Mutating a minibinder against a bacterial cyclic nucleotide-binding protein

The target was a cyclic nucleotide-binding protein from a Hyphomicrobiales bacterium.

Target sequence: MSLDEDIKFFSRVELFQEFSLEQLRLLAFGAERKLYRDGEIVFHQGDLSNGGYVLLSGKIDLILKDDKKIIESLGENALIGELALISSNRRSATAIAKGQVHLIFISRDLFRRMLSEYPELATLLQARIQKNVQSMLIKMTDVQTKLNKIKNLSLE

Starting binder sequence: DLDAFIELLEILSRFIEALETGDPEAMKEAIKEVEELADRNPDNSEFFREVAAVLKEKFEKFLESQ

This is the structural model for those sequences.
Amino acid sequence: MSLDEDIKFFSRVELFQEFSLEQLRLLAFGAERKLYRDGEIVFHQGDLSNGGYVLLSGKIDLILKDDKKIIESLGENALIGELALISSNRRSATAIAKGQVHLIFISRDLFRRMLSEYPELATLLQARIQKNVQSMLIKMTDVQTKLNKIKNLSLE
Amino acid sequence: DLDAFIELLEILSRFIEALETGDPEAMKEAIKEVEELADRNPDNSEFFREVAAVLKEKFEKFLESQ
Repeated sequence: MSLDEDIKFFSRVELFQEFSLEQLRLLAFGAERKLYRDGEIVFHQGDLSNGGYVLLSGKIDLILKDDKKIIESLGENALIGELALISSNRRSATAIAKGQVHLIFISRDLFRRMLSEYPELATLLQARIQKNVQSMLIKMTDVQTKLNKIKNLSLE
Repeated sequence: DLDAFIELLEILSRFIEALETGDPEAMKEAIKEVEELADRNPDNSEFFREVAAVLKEKFEKFLESQ
């Protein structure tokens, strides 16, 4: 697959839709292709992140711990771990390949170097970060609700 | 400033982890860190203080549930 094809594919990913050709070229050049077989684990819940993945082909299931509850199934053009591109955080789920899966890994170091080269992206990313903050605040409400439910069941 | 927003995401991740493990000292430290971030970033201080206020609310609810 050529660099130009990777650039074209990146332009279909929501986050990257407003990136320039030059910016997409930097990502495509520095990114790393990875192949996973059915059932292989891309990362475990709780792992410290170092980047995000773009799903070129195949399916990824996001699963909570060992209860194997699938919380999301992702297909082509998905960006897995968007926040991991910009900040260090723990993976909130285990990512498992369903069938043969082709990923492109974008390290946080690569993404931060791109931001250094193209500071005009800062405003775009600040807006997306604000949206992600709102989602995290909602997630905190869900965590508190689940903890209270478990505590109440235990106290019977 | 983008770096400040990145730092905020890291603080929030730690707050969520503290909430999940029931660690009130880590929750308080995260709230303090957001308030300090607001102080260092006057252009965005209103937003950061709003986030800190939400974290304080979540912390108070956690304490009530103990």

The structures and binding effects described here are model predictions, and experiments might show something different.

The first design applied E10T+V51Y+F62Q to the starting binder, which served as the template. Glu10 had rested against target Ser87, while Val51 and Phe62 grazed target Val133 and Gln144, respectively. Predicted affinity fell, and the template was kept. Tyr51 packed against target Val133 and Leu137, and Gln62 hydrogen-bonded to target Gln144, but binder Phe5 lost target Ile129 and Gln130. That loss on the first helix may have outweighed the gains on the third.

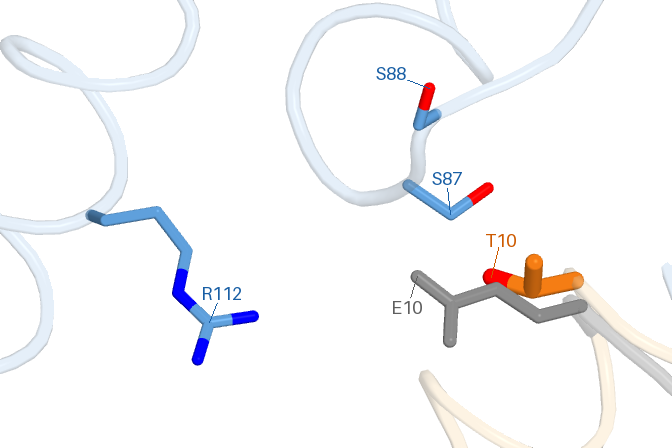
E10T beside target Ser87, Ser88 and Arg112, with the old side chain gray, the new one orange and target residues blue. Dashes in these pictures mark polar contacts in a single prediction; some don't hold up in repeat predictions, and the text doesn't count them.

Next came L8I+F47Y. Both Leu8 and Phe47 had touched target Val133, and Phe47 also met target Gln130. Predicted affinity rose, and this design became the template. Ile8 only brushed target Val133, and Tyr47 kept just target Gln130. A ring bearing a hydroxyl may suit that polar neighbor, although either mutation could have been responsible.

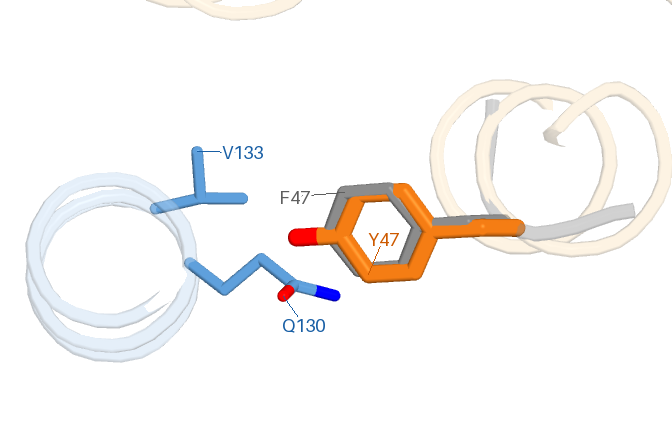
F47Y with target Gln130 and Val133.

In E20L+V51F+L55W, the replaced Glu20 had lain against target Val143, Val51 had skimmed target Val133, and Leu55 had contacted target Met140. Predicted affinity fell sharply, and the binder could not be placed reliably on the target. Perhaps two bulky rings one helical turn apart crowded the interface, but there were no contacts to check this against.

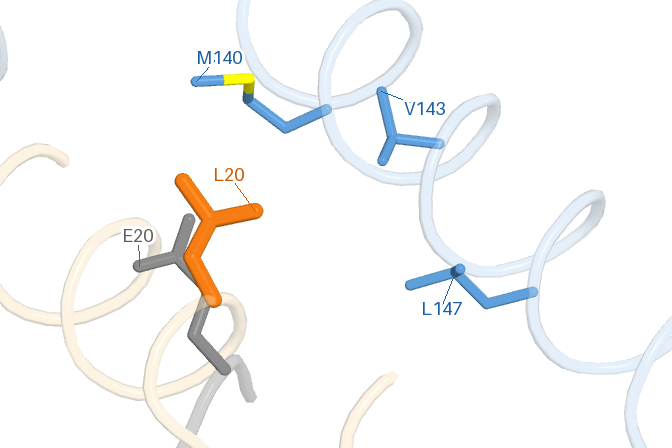
E20L near target Met140, Val143 and Leu147.

Y47H+Q66Y changed Tyr47, which leaned on target Gln130, and the terminal Gln66, which just reached target Lys151. The result was a fall in predicted affinity. Neither new residue held a steady target contact, suggesting that the smaller, more polar histidine ring could not cover the surface that tyrosine had.

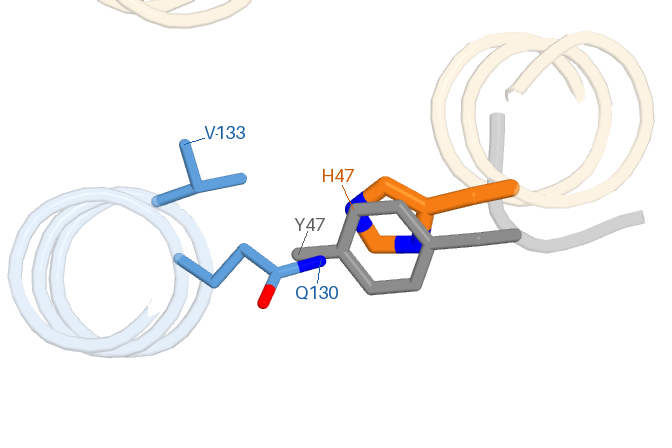
Y47H alongside target Gln130 and Val133.

I6L+E17P+L19A lay wholly in the binder's first helix. Ile6 had contacted target Ile86 and Ser87, Glu17 had no regular partner, and Leu19 had spanned target Met140, Val143 and Gln144. Predicted affinity fell steeply. Leu6 shifted to target Leu83, Ile86 and Ile129, while Ala19 lost touch with the target. Alanine removed a broad hydrophobic contact and proline tends to disrupt helices, so there were several plausible causes.

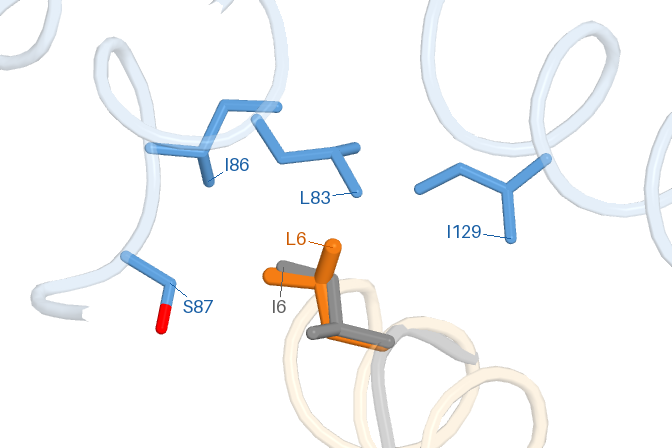
I6L among target Leu83, Ile86, Ser87 and Ile129, with the old binder overlaid on the new pose.

E20R+L55Q replaced Glu20, next to target Val143, and Leu55, next to target Met140. This pair lowered predicted affinity. Arg20 hardly reached the valine, and Gln55 made no lasting contact. Putting a polar amide beside the target's methionine probably gave up useful hydrophobic packing, though the charge reversal may also have mattered.

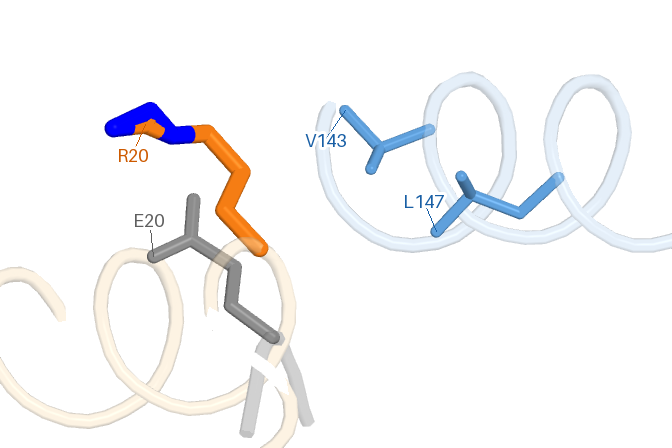
E20R with target Val143 and Leu147.

The following design carried E10L+L12A+R49N. Glu10 had touched target Ser87, Leu12 had covered target Val133, Met136, Leu137 and Met140, and Arg49 had no steady target partner. Predicted affinity was essentially unchanged, so the template stayed. Leu10 found target Leu83, Ala12 retained only target Met136, and binder Leu9 picked up target Val133 and Met136. Either Leu12 mattered less than its reach suggested, or the new packing compensated.

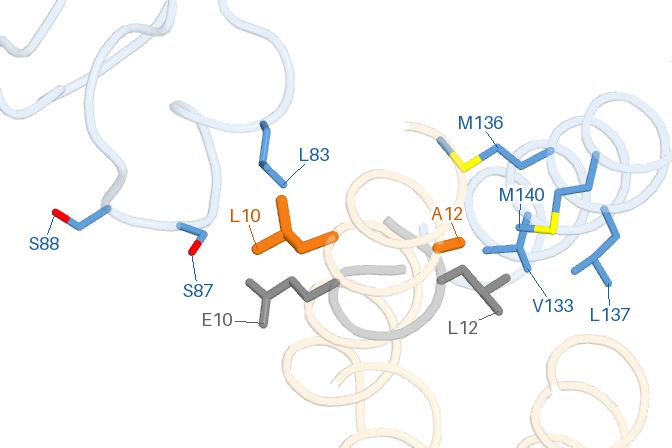
L12A and E10L with target Leu83, Ser87, Val133, Met136, Leu137 and Met140.

F5R+I16P+Y47L altered Phe5, which lay across target Gln126, Ile129 and Gln130; Ile16, which met target Met136, Lys139 and Met140; and Tyr47, which adjoined target Gln130. A large fall in predicted affinity followed, with no trustworthy bound arrangement. A charge in place of a packed ring, a mid-helix proline and the loss of tyrosine could each have contributed.

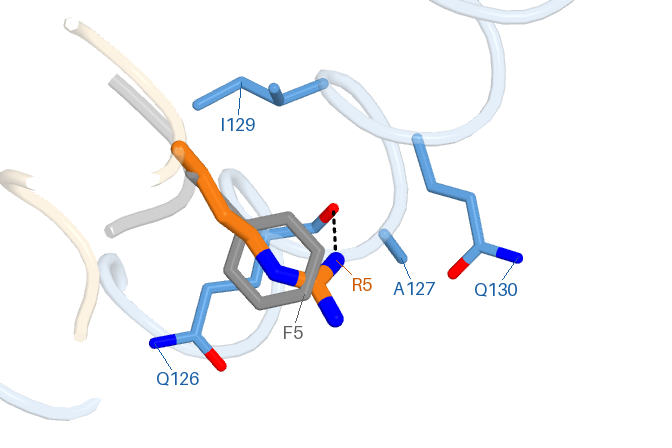
F5R near target Gln126, Ala127, Ile129 and Gln130.

With L2D+F62K, the residues exchanged were Leu2, seated against target Ala122 and Leu125, and Phe62, at the edge of target Gln144. Predicted affinity dropped far below the template's, and the binder's position became uncertain. Aspartate was the likelier cause, since stripping water from a charge to set it against nonpolar side chains is costly, but it was not tested alone.

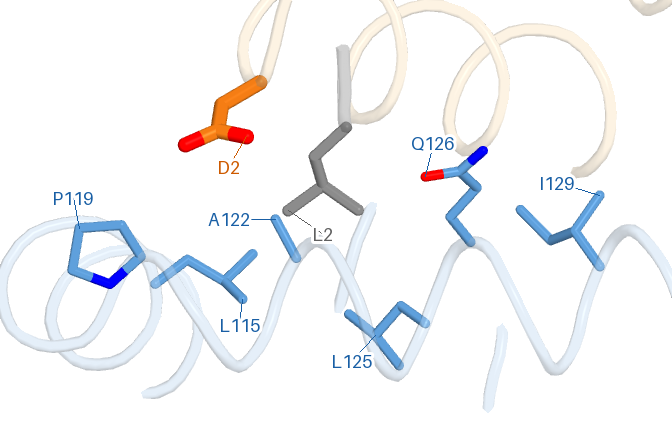
L2D among target Leu115, Ala122, Leu125, Gln126 and Ile129.

I6V+S13K+S65M came next. Ile6 had rested on target Ile86 and Ser87, Ser13 had grazed target Asn89 and Met136, and Ser65 had a backbone hydrogen bond with target Lys151. Predicted affinity rose, making this the new template. Val6 added target Leu83, Lys13 lightly touched target Ser92 and Met136, and Met65 kept the backbone bond while packing against target Asn148. Binder Leu2 also gained target Ile86 and Gln126, and binder Asp3 hydrogen-bonded to target Ser87. The smaller valine may have let the start of the helix settle more snugly, though the credit could not be divided.

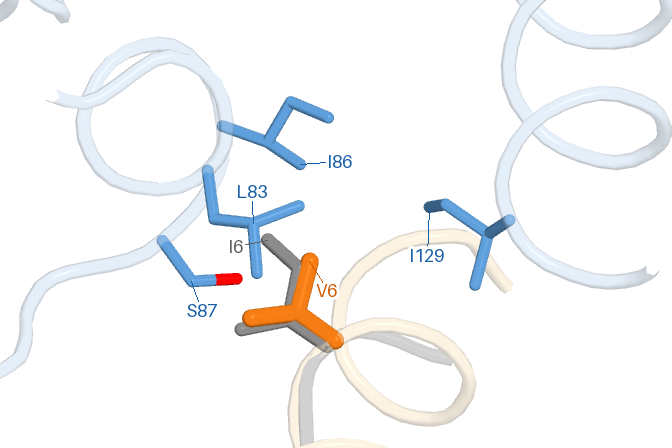
I6V with target Leu83, Ile86, Ser87 and Ile129, the old binder superimposed on the new pose.

K13Q+Q66R changed Lys13, loosely touching target Ser92 and Met136, and Gln66, loosely touching target Lys151. Predicted affinity fell by a wide margin. Gln13 still brushed the methionine and Arg66 the lysine, while binder Asp3 lost its hydrogen bond to target Ser87. These modest contact changes did not explain so large a fall.

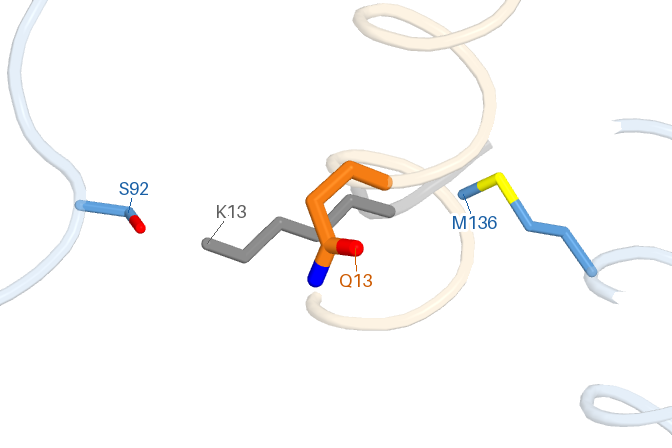
K13Q beside target Ser92 and Met136.

In Y47W+F62Q, Tyr47 had been lying against target Gln130 and Phe62 just reaching target Gln144. Predicted affinity held about level, and the mutations were not carried forward. Trp47 covered target Gln130 and Val133, Gln62 hydrogen-bonded to target Gln144, and binder Asn44 did so to target Gln126. Another large ring seemed acceptable, while the added hydrogen bonds may merely have replaced bonds to water.

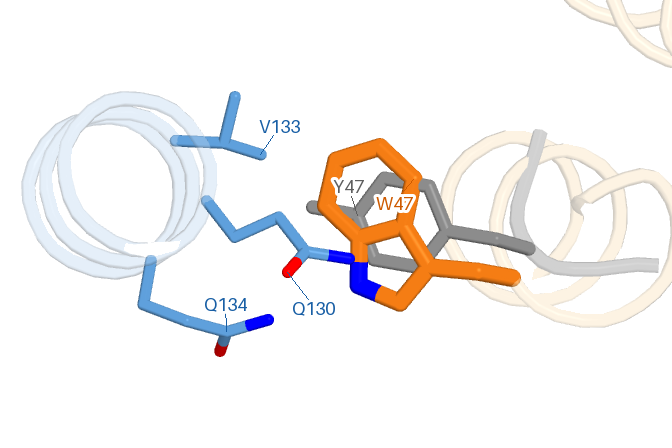
Y47W with target Gln130, Val133 and Gln134.

K13P+Y47H revisited Lys13, on the fringe of target Ser92 and Met136, and Tyr47, on target Gln130. Here predicted affinity fell. Pro13 packed against target Met136, but His47 scarcely met target Gln130, and binder Leu12 lost target Leu137. Histidine again looked like a poor substitute for tyrosine, and proline may have strained the helix.

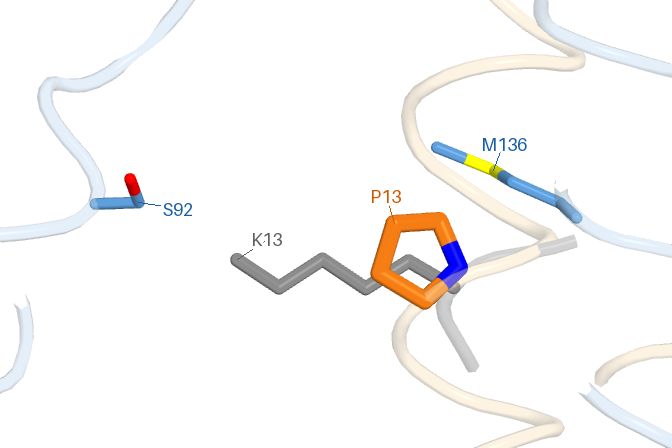
K13P next to target Ser92 and Met136.

L2M+F5M+V6L reshaped the start of the first helix. Leu2 had touched target Ile86, Ala122, Leu125 and Gln126; Phe5, target Gln126, Ile129 and Gln130; and Val6, target Leu83, Ile86 and Ser87. There was a steep fall in predicted affinity. The methionines kept most of those partners, while Leu6 traded target Ser87 for Ile129, as it had earlier. Such similar contacts explained little, but hinted that side-chain shape mattered here beyond hydrophobicity.

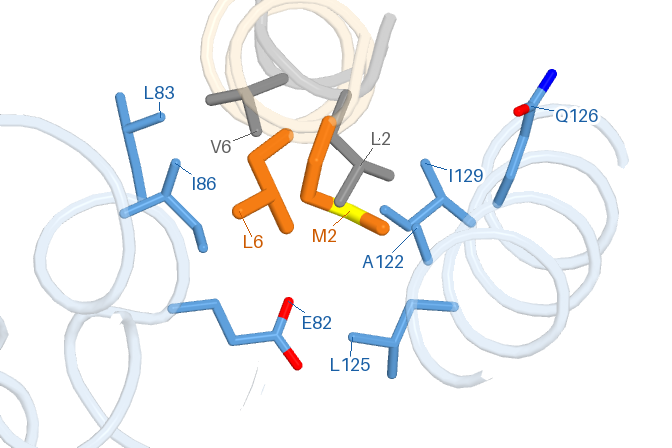
L2M and V6L with target Leu83, Ile86, Ala122, Leu125, Gln126 and Ile129.

L12A+I16L+S45A replaced Leu12, which spanned target Val133, Met136, Leu137 and Met140; Ile16, which met target Met136, Lys139 and Met140; and Ser45, which had no stable target contact. Predicted affinity rose, and the template took on all three mutations. Ala12 touched only target Met136, and Leu16 kept target Lys139 and Met140. Meanwhile binder Leu19, Val51 and Met65 gained target Val143, Val133 and Leu147, respectively. Less central bulk may have let the surrounding residues fit better, but L12A had also appeared in a neutral design and could not be credited alone.

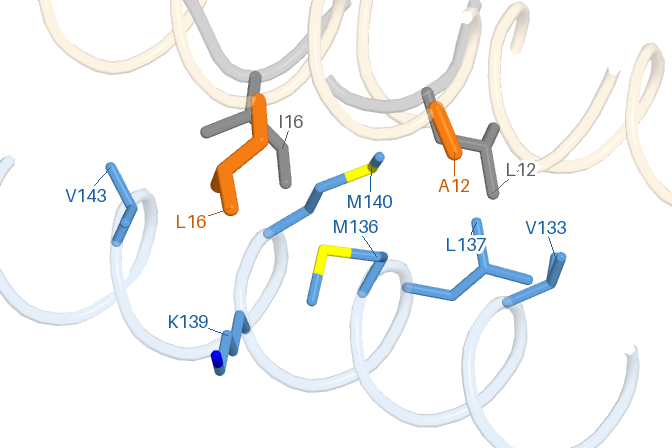
I16L and L12A with target Val133, Met136, Leu137, Lys139, Met140 and Val143.

The next combination was L2F+L9Y+V54L. Leu2 had sat among target Ile86, Ala122, Leu125 and Gln126, Leu9 among target Leu83, Ile129, Asn132 and Val133, and Val54 against target Leu137. Predicted affinity fell heavily. Phe2 added target Leu115 and Ile129, Tyr9 exchanged target Ile129 for Met136, and Leu54 kept its partner. Binder Asp3 and Glu10 lost their hydrogen bonds to target Ser87 and Asn89, so the larger rings may have pushed the helix away from that loop.

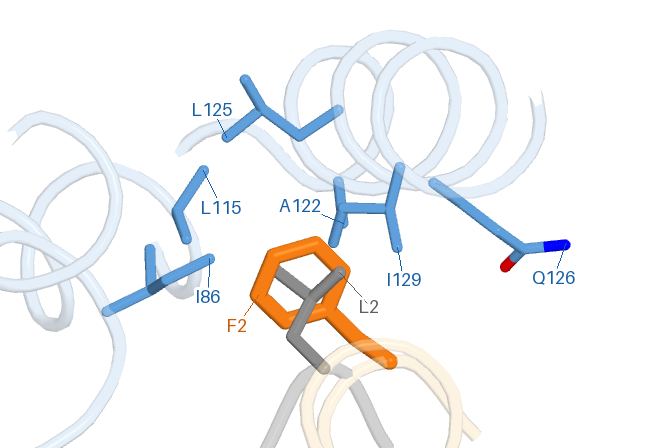
L2F among target Ile86, Leu115, Ala122, Leu125, Gln126 and Ile129.

E36A+M65Q involved Glu36, on the second helix with no steady target contact, and Met65, which touched target Leu147 and Asn148 and had a backbone hydrogen bond with target Lys151. Predicted affinity barely moved, leaving the template in place. Ala36 stayed off the interface, and Gln65 lost only the leucine contact, which therefore seemed dispensable.

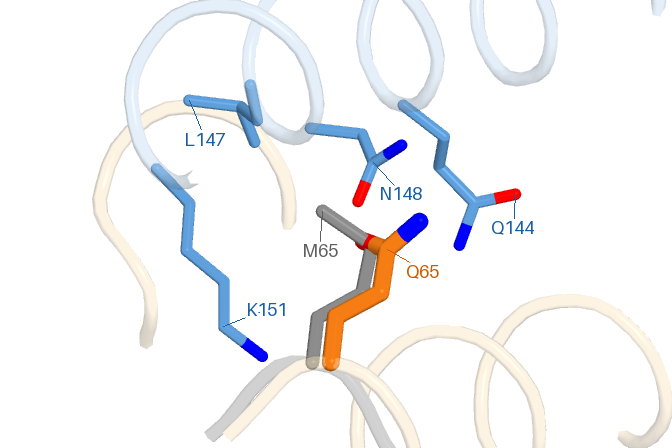
M65Q near target Gln144, Leu147, Asn148 and Lys151.

F5V+E20L+Y47Q replaced Phe5, against target Gln126, Ile129 and Gln130; Glu20, against target Val143; and Tyr47, against target Gln130. Predicted affinity fell. Val5 and Leu20 kept the same partners, and Gln47 hydrogen-bonded to target Gln130, but binder Asp3 and Val6 lost their hydrogen bond and packing, respectively, with target Ser87. The aromatic rings probably offered broader surfaces than their replacements could.

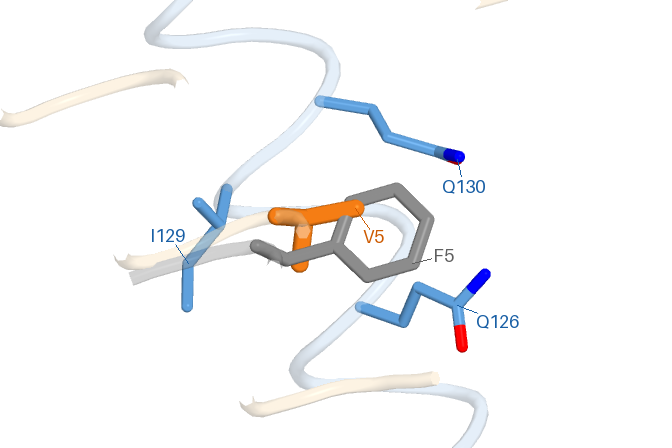
F5V with target Gln126, Ile129 and Gln130.

The best design overall was the template produced by L12A+I16L+S45A. Relative to the start it carried I6V+L8I+L12A+S13K+I16L+S45A+F47Y+S65M, with much higher predicted affinity and a confidently modelled interface.

Final binder sequence: DLDAFVEILEIAKRFLEALETGDPEAMKEAIKEVEELADRNPDNAEYFREVAAVLKEKFEKFLEMQ

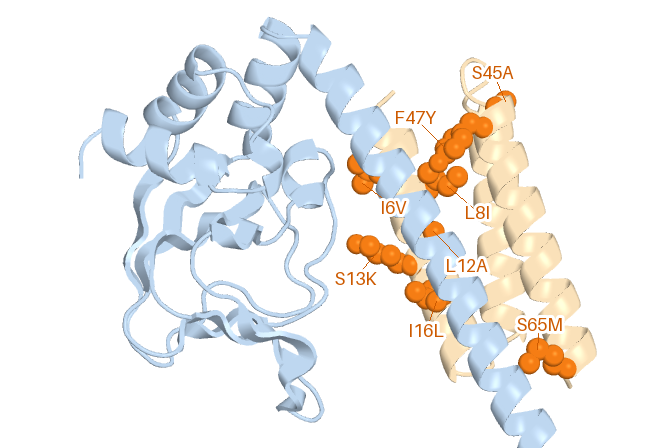
The final complex, with the target pale blue, the binder pale orange and side chains that differ from the start as orange spheres.

The predictions favored a binder that laid closely fitting, mostly hydrophobic side chains from its first and third helices along the target. At one end, binder Leu2, Phe5, Val6 and Leu9 covered the patch around target Leu83, Ile86, Leu125 and Ile129. Beside them, binder Asp3 hydrogen-bonded to target Ser87 and formed a salt bridge with target Arg112, while binder Glu10 bonded to target Asn89. Target Gln130 was best matched by a large aromatic residue, tyrosine or tryptophan, at binder position 47.

Farther along, alanine sufficed at binder position 12, while the nonpolar binder residues Phe15, Leu16, Leu19 and Leu55 surrounded target Met140. Binder Val51 and Val54 met target Val133 and Leu137, and binder Lys58 hydrogen-bonded to target Thr141 and Gln144. Binder position 65 accepted methionine or glutamine, and Lys13 appeared worth keeping despite its light contacts.

Because mutations always came in groups, individual preferences remained inferences. With that caution, the predictions disfavored charges at binder positions 2 and 5, leucine at 6, proline within the first helix, smaller side chains at 19 or 47, a polar residue at 55, and bulky rings at 2, 9, 51 or 55.